User: The target is a four-helix bundle copper-binding protein from Actinomycetota: MDDILSTHPDKGTFDLPELRAAIDAASRCASTCATCADACLHGEHVEHMVRCIDLDTQCAAICRTTAEILSRPGPNGDSWRAIVEACIAVCRECAAECQQHDHDHCQMCARDCTACADACQALLDAAD

The starting design is a 64-residue minibinder: GSIMDLIEKYKGYLPEDKVRELRQAVNGLKEEKEILRAILEVGKNNPEYSPVMIDIAIEFVEEN

Where do they meet?

Advisor: Binder helices 3 and 4 face a mostly helical stretch of the target that mixes nonpolar and acidic side chains. The binder's Leu40, Glu41 and Lys44 gather around target Leu41, while binder Arg37 hydrogen-bonds to the nearby target backbone. All structures and outcomes here are computed predictions, untested by experiment.

User: How does changing the binder by R37V/I58Y turn out?

Advisor: It ranks worse than the start. Valine cannot reproduce binder Arg37's hydrogen bonds to the backbone of target Leu41 and Gly43, and tyrosine adds bulk where binder Ile58 only grazes the target. With no reliable pose, neither change can be singled out.

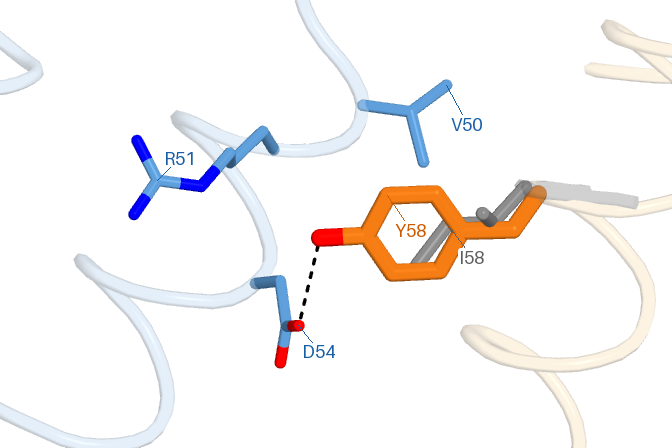
I58Y near target Val50, Arg51 and Asp54, with the old side chain gray, the new one orange and target residues blue. The close-ups each come from a single predicted structure, whose polar contacts are dashed; the text follows the consensus of the predictions, so the two can differ.

User: What about L40V/V61L?

Advisor: This candidate ranks far worse. Binder Leu40 rests against target Leu41, while binder Val61 skims target Glu47 and Val50. Shortening position 40 may loosen the packing, but the new arrangement is uncertain.

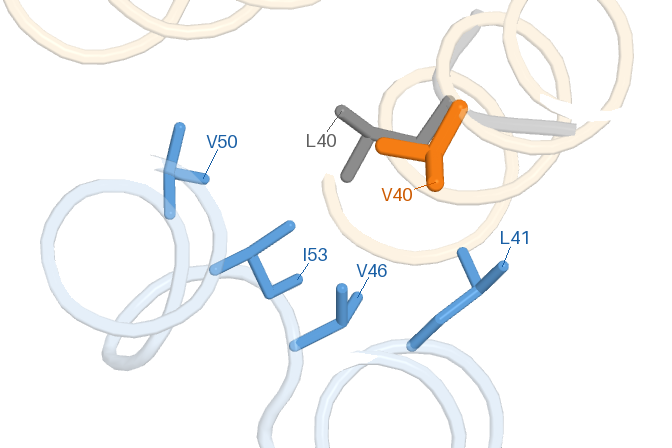
L40V, overlaid on the earlier pose, with target Leu41, Val46, Val50 and Ile53.

User: And E41Q/N64S?

Advisor: The pair is predicted to be neutral and is not kept. Binder Glu41 packs against target Leu41, whereas glutamine only brushes that residue and target His42. Binder position 64, in a loop, makes no lasting contact either way.

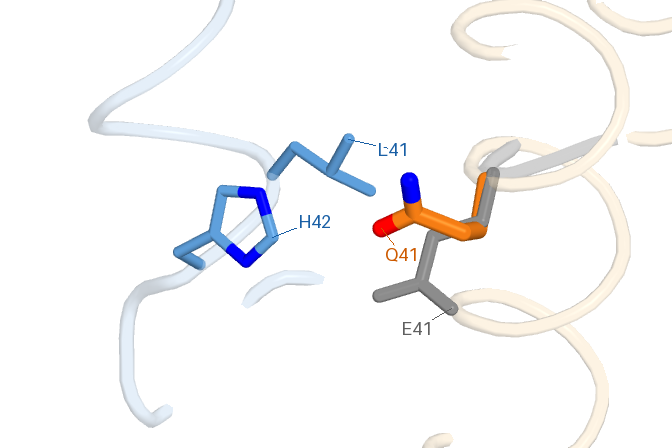
E41Q beside target Leu41 and His42.

User: What does R37F do?

Advisor: It is predicted to be deleterious. No dependable pose emerges, but phenylalanine's ring has no hydrogen-bond donors, so losing binder Arg37's bonds to the target backbone is a plausible cause.

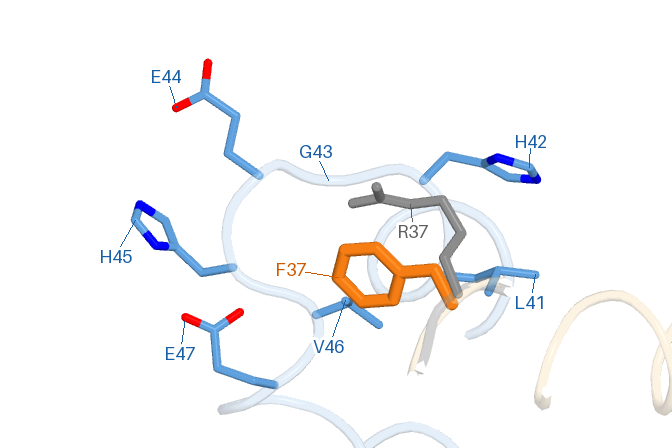
R37F, overlaid on the earlier pose, with target Leu41 through Glu47.

User: How about E41M?

Advisor: It ranks better and becomes the running best. Binder Met41 packs against target His42 as well as Leu41, and binder Ile58 now settles against target Asp54. A flexible, nonpolar side chain probably covers the leucine and histidine better than charged glutamate does.

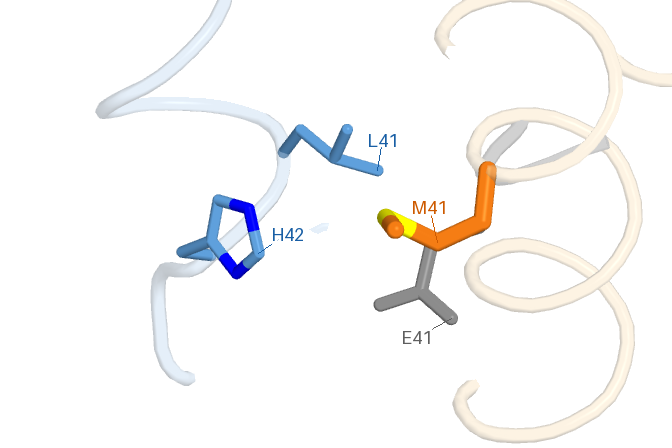
E41M beside target Leu41 and His42.

User: What happens on adding P51F/I58L?

Advisor: The pair is predicted to be beneficial, and both changes carry forward. Binder Pro51 has no stable contact, but phenylalanine lies against target Thr57 and Gln58. Binder Leu58 keeps the contact with target Asp54 and also packs against target Val50. Either gain could explain the result.

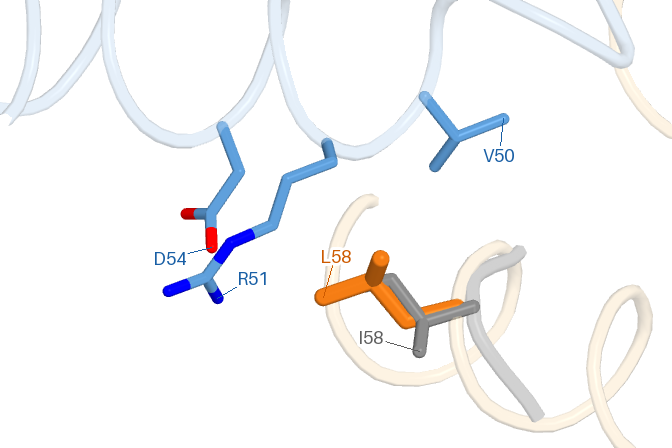
I58L with target Val50, Arg51 and Asp54.

User: And S50N/I54K?

Advisor: It ranks far worse than the running best. Binder Ile54 sits against target Ile53, Asp54 and Thr57, while binder Ser50 just reaches that threonine. Burying lysine's charge may be costly even near an aspartate, though there is no trustworthy pose to confirm this.

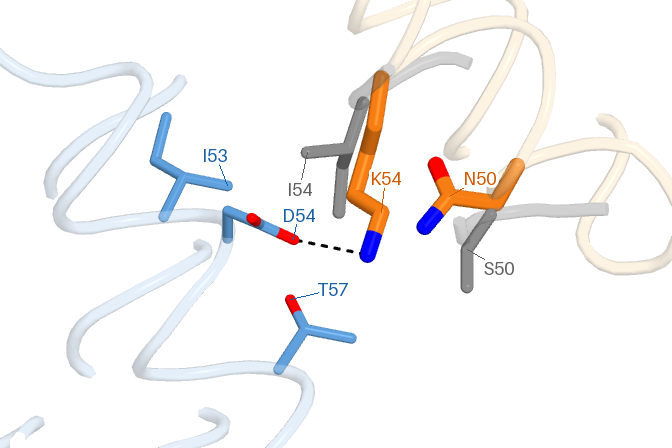
S50N/I54K with target Ile53, Asp54 and Thr57.

User: How does R37I fare?

Advisor: It is predicted to be strongly deleterious. Isoleucine keeps arginine's contact with target Val46 but loses the backbone hydrogen bonds, suggesting that packing alone is insufficient here. Binder Met41 also leaves target His42, and binder Lys33 trades contact with target Glu47 for a hydrogen bond to the backbone of target Glu44.

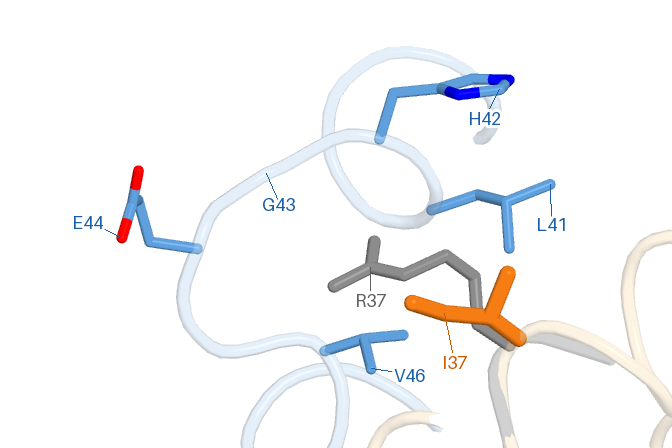
R37I with target Leu41, His42, Gly43, Glu44 and Val46.

User: What about F51M/L58E?

Advisor: This candidate ranks worse. Both positions keep their packing partners, but binder Glu58 brings a negative charge close to target Asp54. Repulsion is a likely cost, although losing the aromatic ring at binder position 51 may contribute.

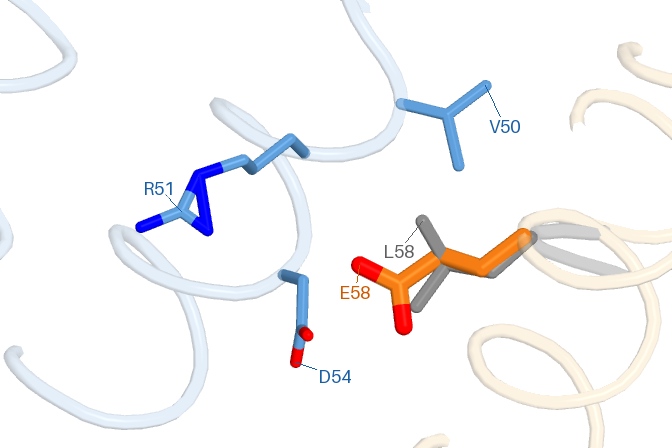
L58E with target Val50, Arg51 and Asp54.

User: And I54V?

Advisor: The change is predicted to be deleterious. The shorter valine retains target Asp54 but no longer packs against target Ile53 or Thr57, and binder Asp55 ends up near the like-charged target Asp54. New contacts from binder Leu40 to target Ile53 and binder Phe51 to target Ala61 apparently do not compensate.

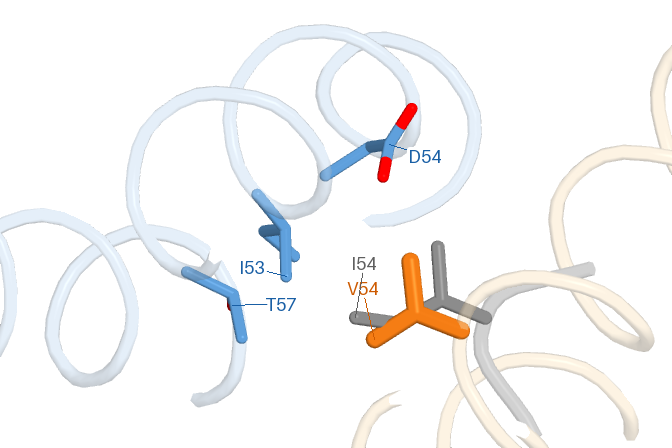
I54V with target Ile53, Asp54 and Thr57.

User: What comes of L40K/I54M?

Advisor: It ranks far worse. A charge replaces the binder leucine that meets target Leu41, and a flexible chain replaces the branched binder Ile54. Either could disturb the packing, but the candidate cannot be placed with confidence.

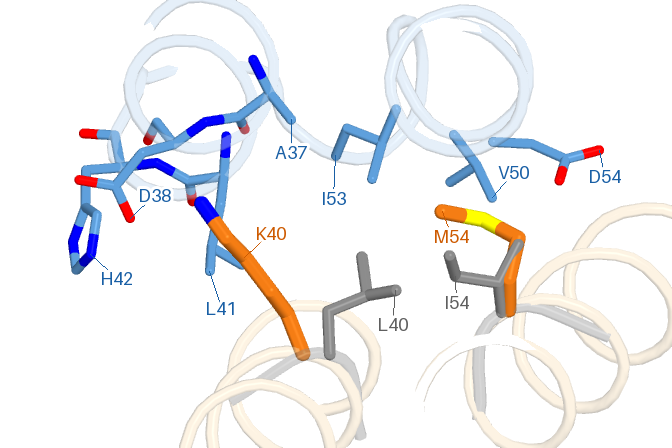
L40K/I54M, overlaid on the earlier pose, with target residues including Asp38, Leu41, Ile53 and Asp54.

User: How about K33E/R37M?

Advisor: Together they are predicted to be strongly deleterious. Binder Met37 touches target Leu41 without arginine's hydrogen bonds. Binder Glu33 bonds to the backbone of target His45, but puts a negative charge beside target Glu47, where lysine packs in the running best. Both effects may hurt.

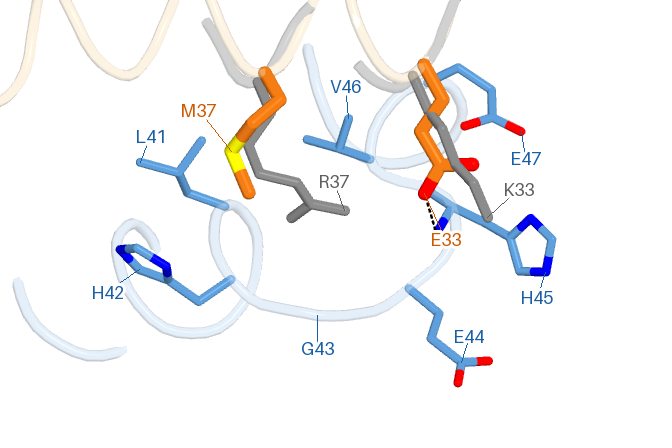
K33E/R37M with target Leu41 through Glu47.

User: What does L36F do?

Advisor: It ranks worse. Like leucine, phenylalanine meets target Glu47 and Val50, so the ring gains no new partner. Binder Lys33 loses its contact with target Glu47, but the contacts do not clearly explain the result.

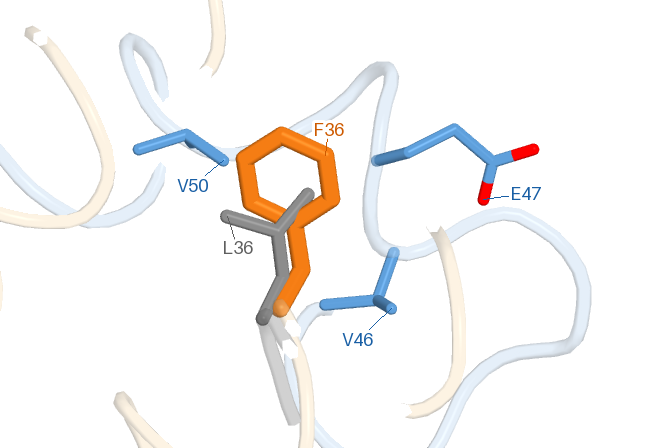
L36F with target Val46, Glu47 and Val50.

User: And L36V/L58K?

Advisor: This candidate ranks better and becomes the running best. Binder Lys58 preserves the packing against target Val50 and Asp54 while adding a salt bridge to that aspartate. Binder Val36 meets target Val46 and Glu47, and binder Ala57 picks up target Val50, though binder Lys33 loses target Glu47. The charge pairing plausibly helps, but neither change is assessed alone.

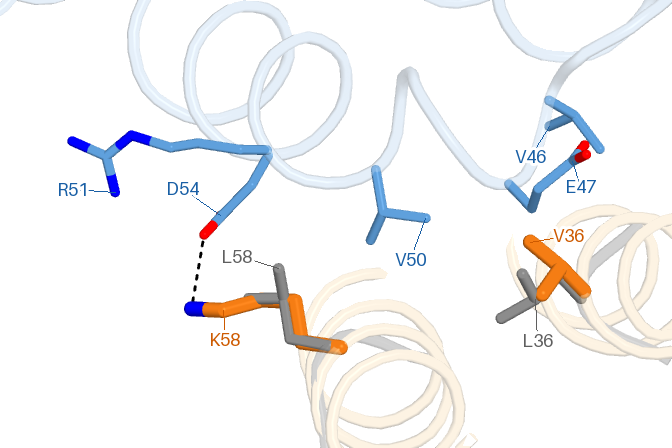
L36V/L58K with target Val46, Glu47, Val50, Arg51 and Asp54.

User: How does L40M/M41S compare?

Advisor: It ranks worse than the running best. Binder Met40 reaches target Ile53 in addition to Leu41, but binder Ser41 scarcely meets target Leu41 and misses His42. Losing methionine's coverage there probably outweighs the gain.

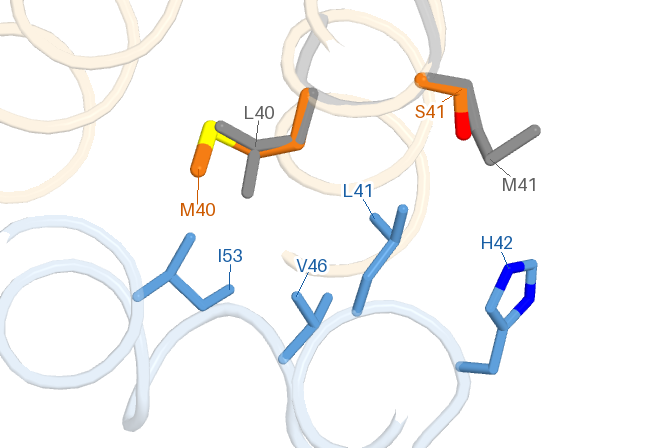
L40M/M41S with target Leu41, His42, Val46 and Ile53.

User: What about R37Y/L40I?

Advisor: The pair is predicted to be deleterious. Binder Tyr37 lies against target Leu41 and His42 without the backbone hydrogen bonds, and binder Met41 loses that histidine. Binder Ile40 adds contact with target Ile53, seemingly too little to offset those losses.

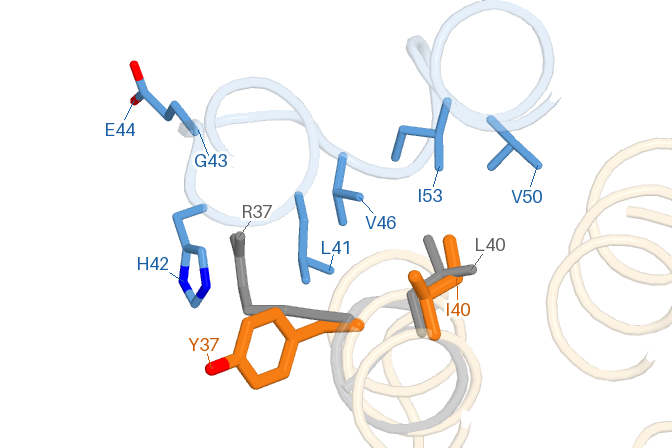
R37Y/L40I with target residues including Leu41, His42, Gly43 and Ile53.

User: And E34D?

Advisor: It is predicted to be neutral, so the running best stands. Neither acidic side chain is in steady contact with the target, which probably explains the indifference.

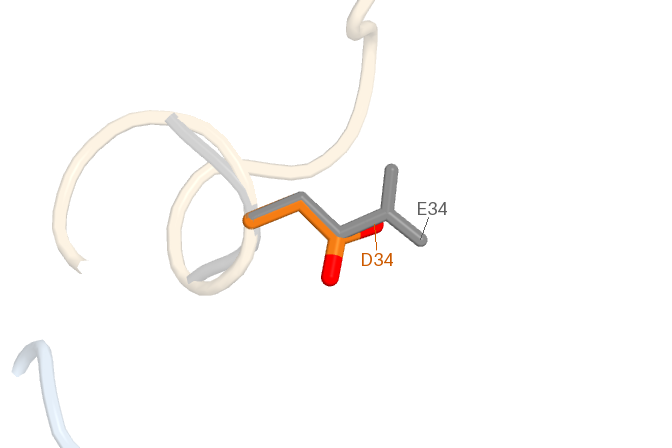
E34D, with no target residue close enough to draw.

User: How does I54Y fare?

Advisor: It ranks far worse. Tyrosine keeps isoleucine's contacts, adds target Ile53 and hydrogen-bonds to target Thr57. However, binder Phe51 loses target Thr57 and Gln58, and binder Lys58 loses target Val50. The large ring seems to gain contact at its neighbours' expense.

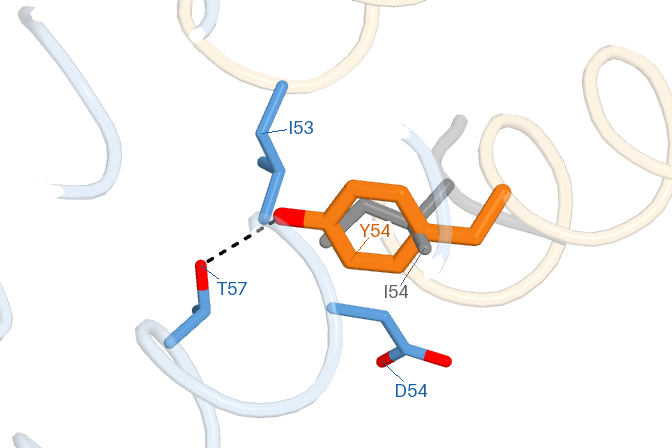
I54Y with target Ile53, Asp54 and Thr57.

User: What about M41E/I54M?

Advisor: This candidate is predicted to be strongly deleterious. Binder Glu41 gives up target His42, and binder Met54 swaps target Thr57 for Ile53. Binder Lys44 also loses target Leu41, while binder Phe51 leaves target Thr57 and Gln58. Both helices shed contacts, and either change may be responsible.

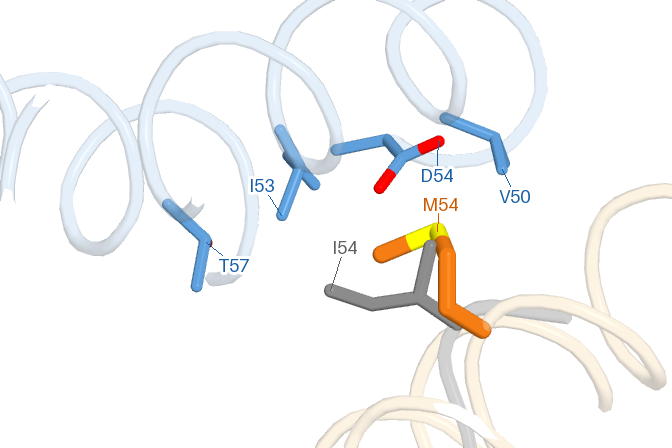
I54M with target Val50, Ile53, Asp54 and Thr57.

User: Which design is best overall?

Advisor: The candidate carrying L36V/E41M/P51F/I58K relative to the start, which ranks far better than that design and has a confidently predicted interface: GSIMDLIEKYKGYLPEDKVRELRQAVNGLKEEKEIVRAILMVGKNNPEYSFVMIDIAKEFVEEN

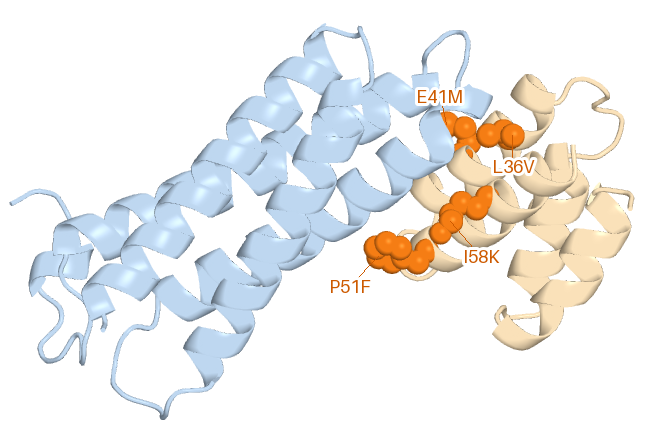
The whole final complex, with the target pale blue, the binder pale orange and side chains that differ from the start as orange spheres.

User: What does this target want from a binder?

Advisor: On binder helix 3, the predictions favor Arg37 for hydrogen bonds to the target backbone; every candidate replacing it ranks worse. They also favor nonpolar Leu40 and Met41 on the binder around target Leu41. Binder Lys44, never varied, forms a salt bridge with target Asp38 and a hydrogen bond with target His42. At binder position 36, an aliphatic side chain fares better than phenylalanine.

On binder helix 4, they favor isoleucine at position 54 over smaller valine or bulkier tyrosine. Binder Phe51 extends the packing to target Thr57 and Gln58, and binder Lys58 complements target Asp54, although the support for both comes from paired changes.

The predictions argue against placing acidic side chains beside target Glu47 or Asp54, putting lysine at binder positions 40 or 54, and adding bulk that costs neighbouring residues their contacts.